Designing a minibinder for a cupin protein

The target is a predicted cupin-superfamily enzyme from Serpentinimonas maccroryi. The site is a largely hydrophobic surface of strands and adjoining loops.

Target sequence: MSEHDLFRFGPLPSGEPELSRPRRDRRIAGLPLRQTWDLLDAPLQGARTFSTGLWRCEVGEWAIAFGPTEREVFTVLEGRCRIRRDDGSHVEAGPGQTIHIPPGFTGSFQVLEAVLKVYVIVE

Starting binder, 92 residues: DEEEERRSPAAREIREALERKQEEIARRRGGGILPWLIEFALRLLALLGLAPPRFRRPPLPLPLDNDDQVDDIIELHVAFAQAVVAYRRRQQ

Structure prediction before any mutation:
């Protein structure tokens, strides 16, 4: 049995990911390809929405602005990223670490090492 | 058979961590089994190739209609991801 089989989770999920790149007017660094494997995308009562899945992103950085009811919780499986605030401070996450991006947040998402994350977004 | 045995320790360990979290959530919610939470956990495992795809399983109950269900799913996602990372670290 190879070492890769012991530590490797299987191939990417069945089905093709949705592909995107940050909008041109929001890009700060790089042209990172983002891949999204949607597990569930569902309405919540009270006109809110719920999205969850797996997400992969190349090295890069782009501006983010969360809506007044939008929040995200994600946990990094691979790589390393920073959520940077407008005041120049940041929080960083590597494997096993969780970040909560609160409603109304403005700042940037910076990928330092290609990221794989599991996310939940409530809007 | 042998391929499944090759992957069995990781899948079993991560599944057991999810089952422990599911049991904790069930106790907090009054003790009943939460079939939708079990189905969601199986889909998480399948998403990373740790379980067979769930093509024939019924959809989750939709819409998700209270904050407790959302919080439970968030807890499950965090537990899942932490179990994945912990397993990898122990294999180093």
């Amino acid at each position: 049995m190879s070492e890769h089989d012991l530590f490797r989770f299987g191939p990417l999920p069945s089905g093709e990911p949705e592909l995107s790149r940050p909008r041109r007017d929001r890009r700060i660094a790089g042209l990172p390809l983002r891949q999204t494997w949607d597990l569930l995308d569902a309405p919540l009562q009270g006109a809110r929405t719920f999205s969850t899945g797996l997400w992969r992103c190349e090295v890069g950085e782009w501006a983010i602005a969360f809506g007044p009811t939008e929040r995200e919780v994600f946990t990094v499986l691979e790589g390393r990223c920073r959520i940077r605030r407008d005041d120049g401070s940041h929080v960083e996450a590597g494997p096993g670490q969780t970040i909560h991006i609160p409603p109304g947040f403005t700042g940037s998402f910076q990928v330092l090492e290609a990221v794989l994350k599991v996310y939940v977004i409530v809007e | 058979d042998e391929e499944e045995e090759r992957r069995s320790p990781a899948a079993r360990e991560i599944r057991e961590a999810l089952e422990r979290k599911q049991e904790e959530i069930a106790r907090r919610r009054g003790g009943g089994i939460l079939p939708w939470l079990i189905e969601f956990a199986l889909r998480l495992l399948a998403l990373l190739g740790l379980a067979p795809p769930r093509f024939r399983r019924p959809p989750l109950p939709l819409p998700l209609d209270n904050d407790d269900q959302v919080d439970d799913i968030i807890e499950l996602h965090v537990a899942f991801a932490q179990a994945v990372v912990a397993y990898r670290r122990r294999q180093q």

None of these binders has been made or tested; all structures and outcomes are computed. Each variant is compared with the parent, the best design so far. Swaps always name binder residues.

1. Q: In R6Q/R88V, R6 in helix 1 has no lasting target contact, while R88 in helix 4 forms a salt bridge with target E78. Is this bad news for binding?
A: Yes, very bad news, as predicted. The variant finds no reliable placement. Losing the salt bridge is a plausible cause, though neither swap is isolated.

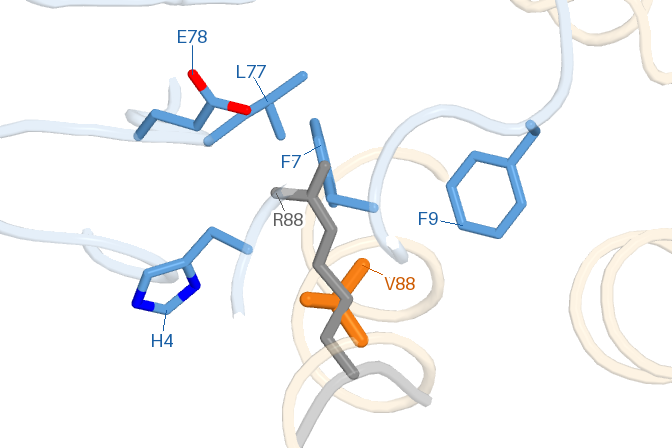
R88V, old side chain gray and new orange, with target residues including F7, L77 and E78 in blue. The close-ups each come from a single predicted structure, whose polar contacts are dashed; the discussion ignores those that don't recur across predictions.

2. Q: I73V/V78I alters helix 4, where I73 rests on target F50 and V78 grazes target T75 and T98. I need a binder at least as good as the parent. Does this clear that bar?
A: Yes, it is predicted to surpass it, and becomes the parent. Binder V73 keeps target F50, and I78 settles against target T98. Isoleucine's extra reach may help, but either swap could be responsible.

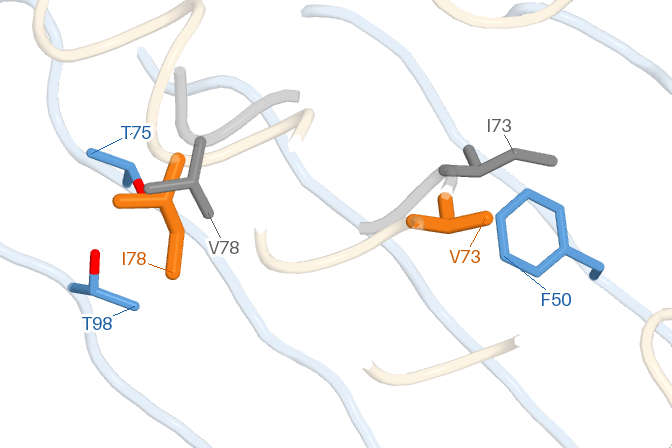
I73V/V78I with target F50, T75 and T98.

3. Q: In D67E/H77N, both in helix 4, D67 only brushes target R48 and H77 lies against target V118 and V120. Would this variant bind less well than the parent?
A: No, it is predicted to bind better and is carried forward. In a shifted pose, E67 forms a salt bridge with target R48, while N77 keeps target V118 and hydrogen-bonds to target T52 and the Y119 backbone. A longer acid and a compact amide probably meet these polar partners more easily.

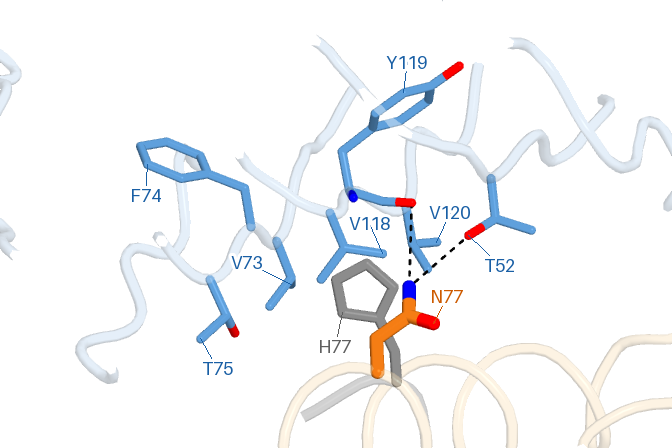
H77N with target residues including T52, V118, Y119 and V120.

4. Q: V70M/N77Y replaces V70, which touches target L44 and F50 from helix 4, and the hydrogen-bonding N77. Is it predicted to bind more strongly?
A: No, it appears far weaker, with no dependable pose. The larger side chains may crowd the helix off the strands.

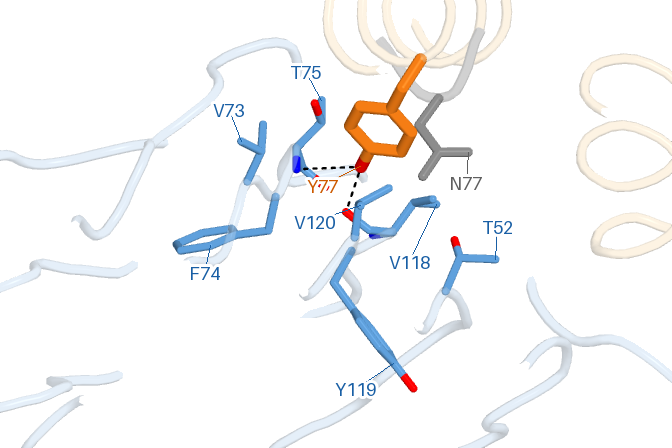
N77Y with target residues including T52, V118 and Y119.

5. Q: L60Y/N77D changes loop residue L60, currently without a steady partner, and N77, bonded to target T52 and Y119. May I ask whether this is bad news for binding?
A: Yes, predicted binding weakens. The pose moves, Y60 stays unengaged, and D77 keeps target T52 and V118 but loses the Y119 backbone bond. Aspartate lacks the amide's hydrogen-bond donor, and its charge probably suits these nonpolar surroundings poorly.

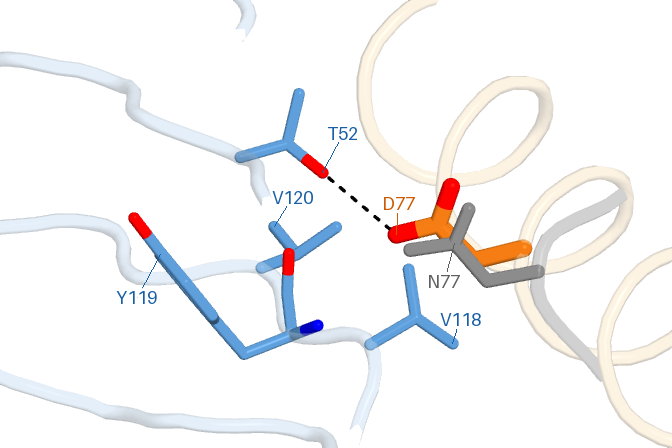
N77D with target T52, V118, Y119 and V120.

6. Q: I74L/R88Y replaces helix 4's I74, nestled against target V73 and V120, and R88, paired with target E78. Does it at least match the parent?
A: No, the prediction falls far short. The binder shifts, L74 retains only target V73, and Y88 meets target F7 instead of E78. The missing salt bridge, leucine's different shape, or both may be to blame.

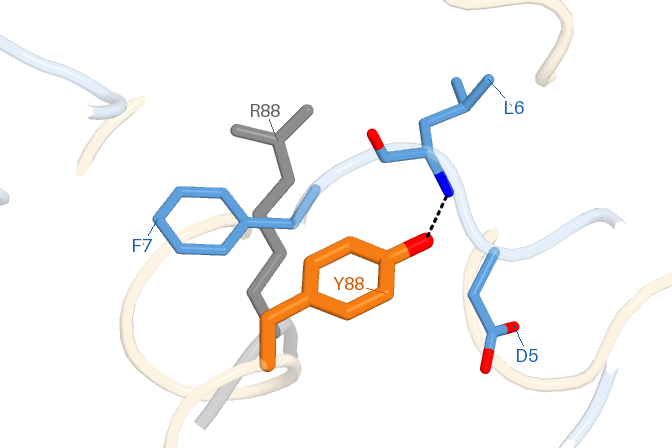
R88Y with target D5, L6 and F7, the old binder laid onto the new pose.

7. Q: N77G/V85A removes the amide bonded to target T52 and Y119, and trims V85, which covers target L77 and P95 from helix 4. Would it bind less well?
A: Yes, much less well by prediction, and no trustworthy pose emerges. Both swaps remove interface atoms, and glycine may also loosen the helix.

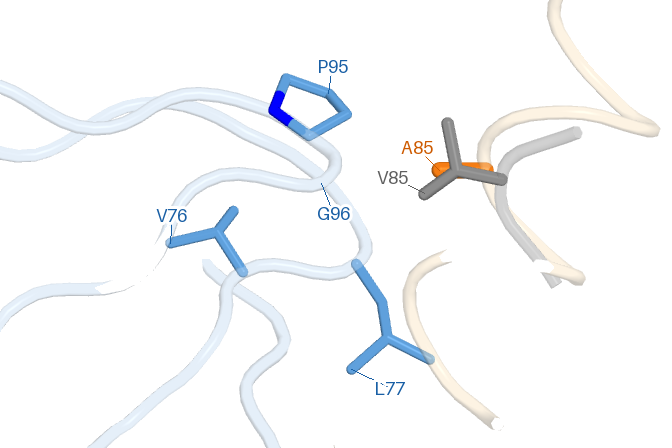
V85A with target V76, L77, P95 and G96, the variant laid onto the earlier design's pose.

8. Q: F40E/N77V changes F40 in helix 3, which touches target L39 and T52, and N77, also a partner of target T52. Is stronger binding predicted?
A: No, it appears much weaker. In an altered pose, E40 contacts target L40, and V77 touches target V118 and V120 without the hydrogen bonds. Putting charge by a leucine patch and a nonpolar group by a hydroxyl probably mismatches both sites.

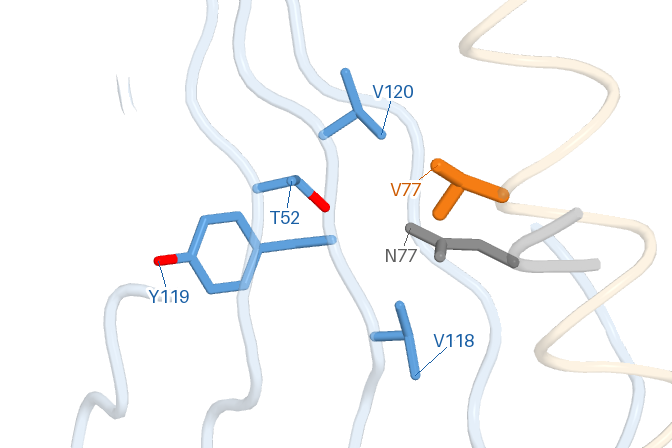
N77V with target T52, V118, Y119 and V120.

9. Q: In P59A/V85A, loop residue P59 has no stable target contact, while V85 sits on target L77 and P95. Is this bad news for binding?
A: Yes, the computed loss is large. A59 skims target L40, and A85 only grazes the patch around target P95. The binder repositions, gaining some contacts but losing N77's bond to target Y119. Alanine may be too short at 85, though losing proline's stiffness could also matter.

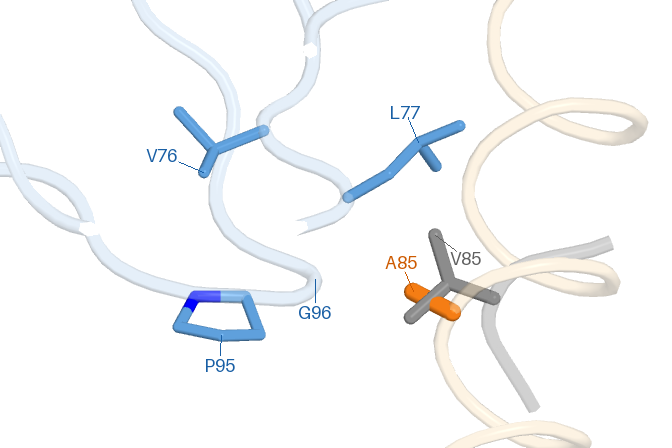
V85A with target V76, L77, P95 and G96, the old binder laid onto the new pose.

10. Q: N66I changes a residue at the start of helix 4 that has no steady hold on the target. Does it meet the parent's standard?
A: Yes, it is predicted to exceed it, and becomes the parent. I66 rests on target F50, probably extending the hydrophobic interface. As the pose adjusts, binder L62 reaches target A42, and binder L47 gains a backbone hydrogen bond with target S14.

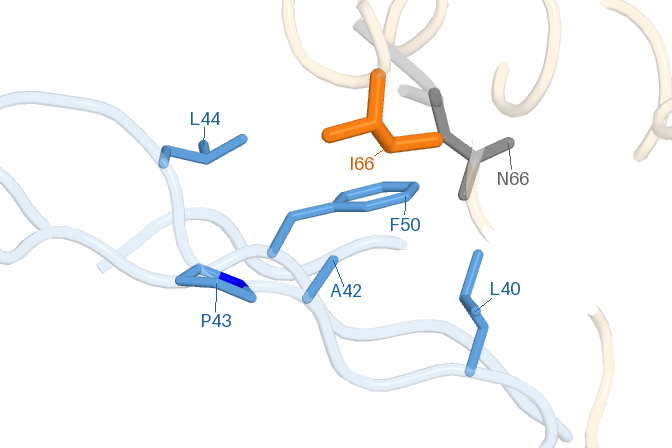
N66I with target residues including A42, L44 and F50.

11. Q: R56L/D65E alters two loop residues, neither in regular contact with the target. Would it bind less well?
A: Yes, it is expected to. Neither new side chain engages. Binder W36 gains contact with target L40 as binder L60 loses it, which does not clearly explain the decline.

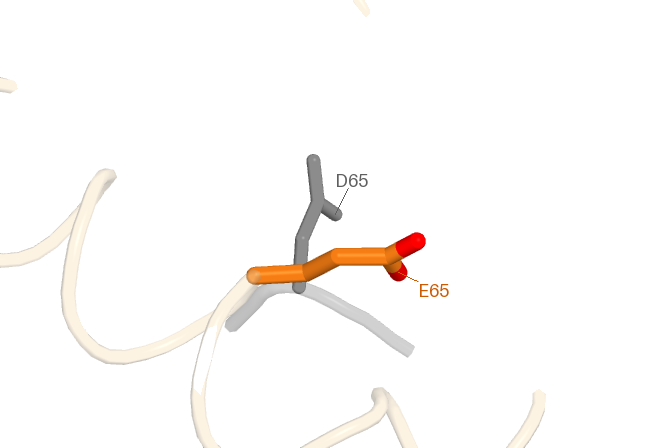
D65E, with no target residue near enough to draw.

12. Q: F55L/V84D replaces loop residue F55, lying on target S14 and G15, and helix 4's V84, on target L77. Is it predicted to bind more strongly?
A: No, it appears far weaker. L55 loses its hold, while D84 remains against target L77. A charge pressed against leucine is probably costly, and the lost ring may contribute.

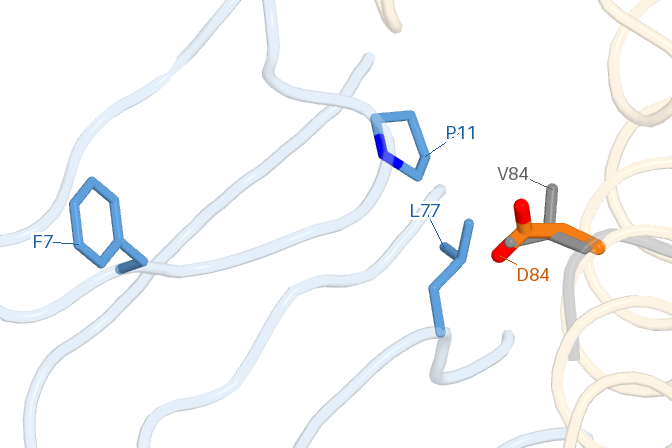
V84D with target F7, P11 and L77.

13. Q: F40Y adds a hydroxyl to the helix 3 ring touching target L39 and T52. Is that bad news for binding?
A: No, the prediction is neither good nor bad, so the parent stays. Y40 keeps those contacts and hydrogen-bonds to target T52, perhaps just repaying the cost of taking its hydroxyl out of water.

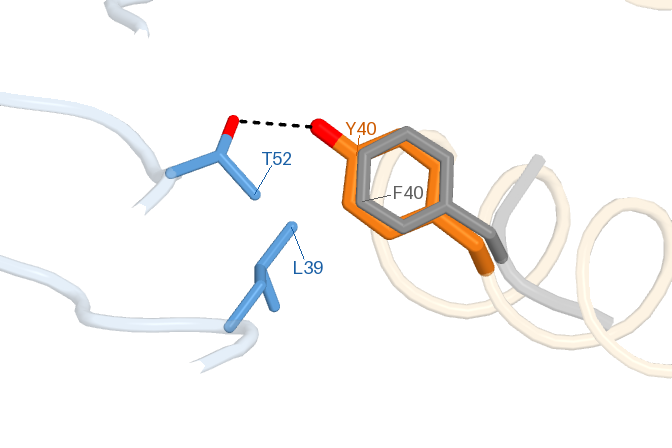
F40Y with target L39 and T52.

14. Q: F40Y/R56L combines that swap beside target L39 and T52 with replacement of the unengaged loop residue R56. Does it clear the parent's bar?
A: Yes, predicted binding improves, and both swaps are kept. Y40 again bonds to target T52, L56 stays unengaged, and binder L48 gains target F9, while the backbone bond to target S14 goes. Since F40Y alone is neutral, R56L seems to help in this pairing, though the contacts leave the reason unclear.

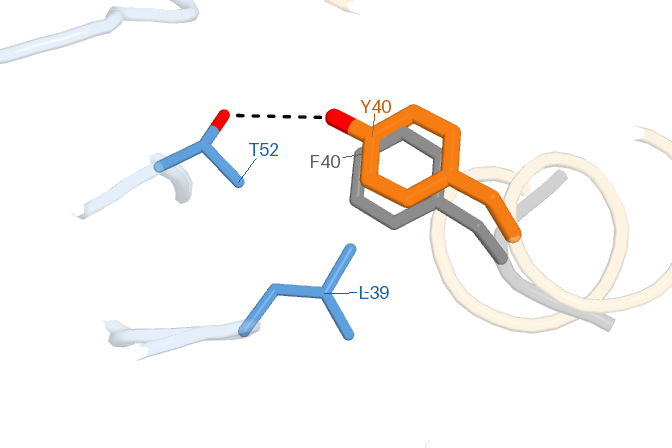
F40Y beside target L39 and T52.

15. Q: W36A removes a helix 3 ring that leans on target L40. Would this variant bind less well?
A: Yes, far less well in the model. A36 has no steady partner, and binder L60, V70 and Q82 lose target L40, L44 and G96, respectively. Tryptophan likely both covers target L40 and steadies the wider interface.

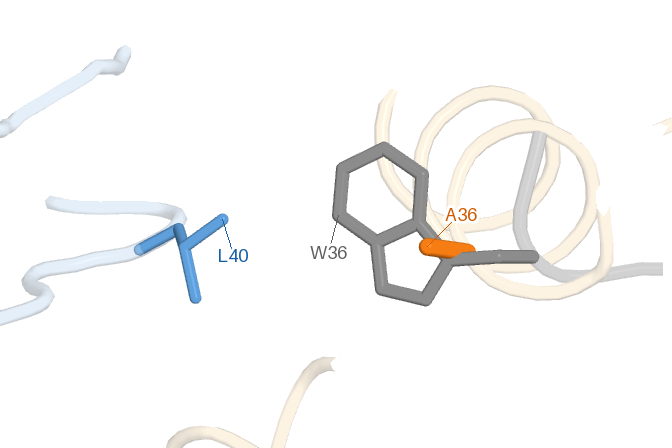
W36A with target L40.

16. Q: L48E changes a helix 3 leucine that meets target F9 and L54. Is tighter binding predicted?
A: No, it appears weaker. E48 keeps target L54 but loses F9, and contacts along helix 4 slip too. This oily patch probably disfavors a charge.

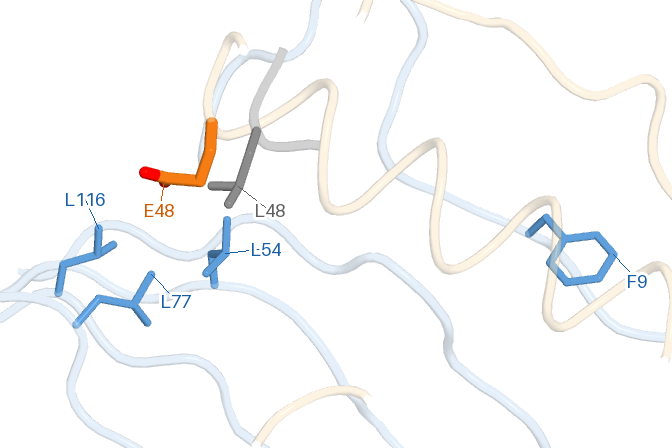
L48E with target F9, L54, L77 and L116.

17. Q: W36A/Y87W replaces W36, on target L40, and helix 4's Y87, on target L6. Is this bad news for binding?
A: Yes, predicted binding drops. A36 again lacks a partner, and W87 only brushes target F9. The drop is smaller than for W36A alone, so Y87W may compensate partly, though the contacts do not show how.

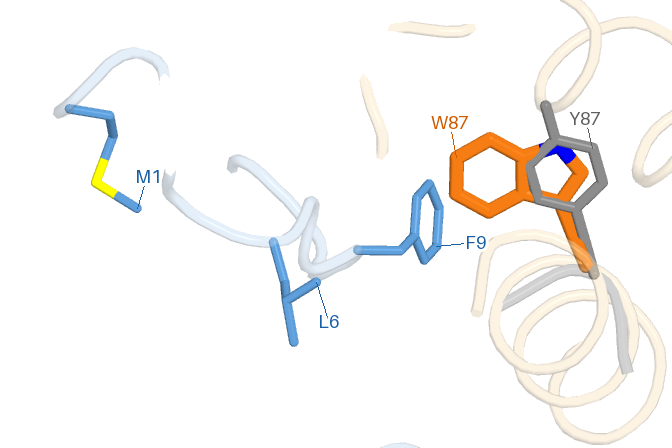
Y87W with target M1, L6 and F9.

The best design is variant 14, carrying F40Y/R56L/N66I/D67E/I73V/H77N/V78I. It is predicted to bind far better than the start.

Final sequence: DEEEERRSPAAREIREALERKQEEIARRRGGGILPWLIEYALRLLALLGLAPPRFLRPPLPLPLDIEDQVDDVIELNIAFAQAVVAYRRRQQ

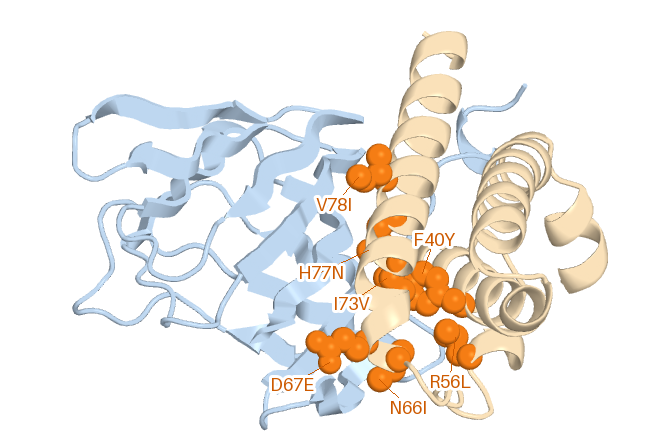
The final complex, target pale blue and binder pale orange, with side chains that differ from the start as orange spheres.

The predictions favor a broad hydrophobic face built from binder helices 3 and 4. Helix 3 is best served by tryptophan at 36 against target L40, an aromatic ring at 40 over target L39 and T52, and leucine at 48 by target F9 and L54. On helix 4, they favor branched nonpolar residues at 66, 70 and 73 around target F50, at 74 against target V73 and V120, and at 84 and 85 over target L77.

The favored polar residues have specific partners: glutamate at 67 for target R48, asparagine at 77 for target T52, and arginine at 88 for target E78. The predictions argue against shrinking 36 or placing an acid at 48. Less certainly, because those swaps come in pairs, they also discourage acids at 40 or 84, alanine at 85, and replacing binder N77 or R88.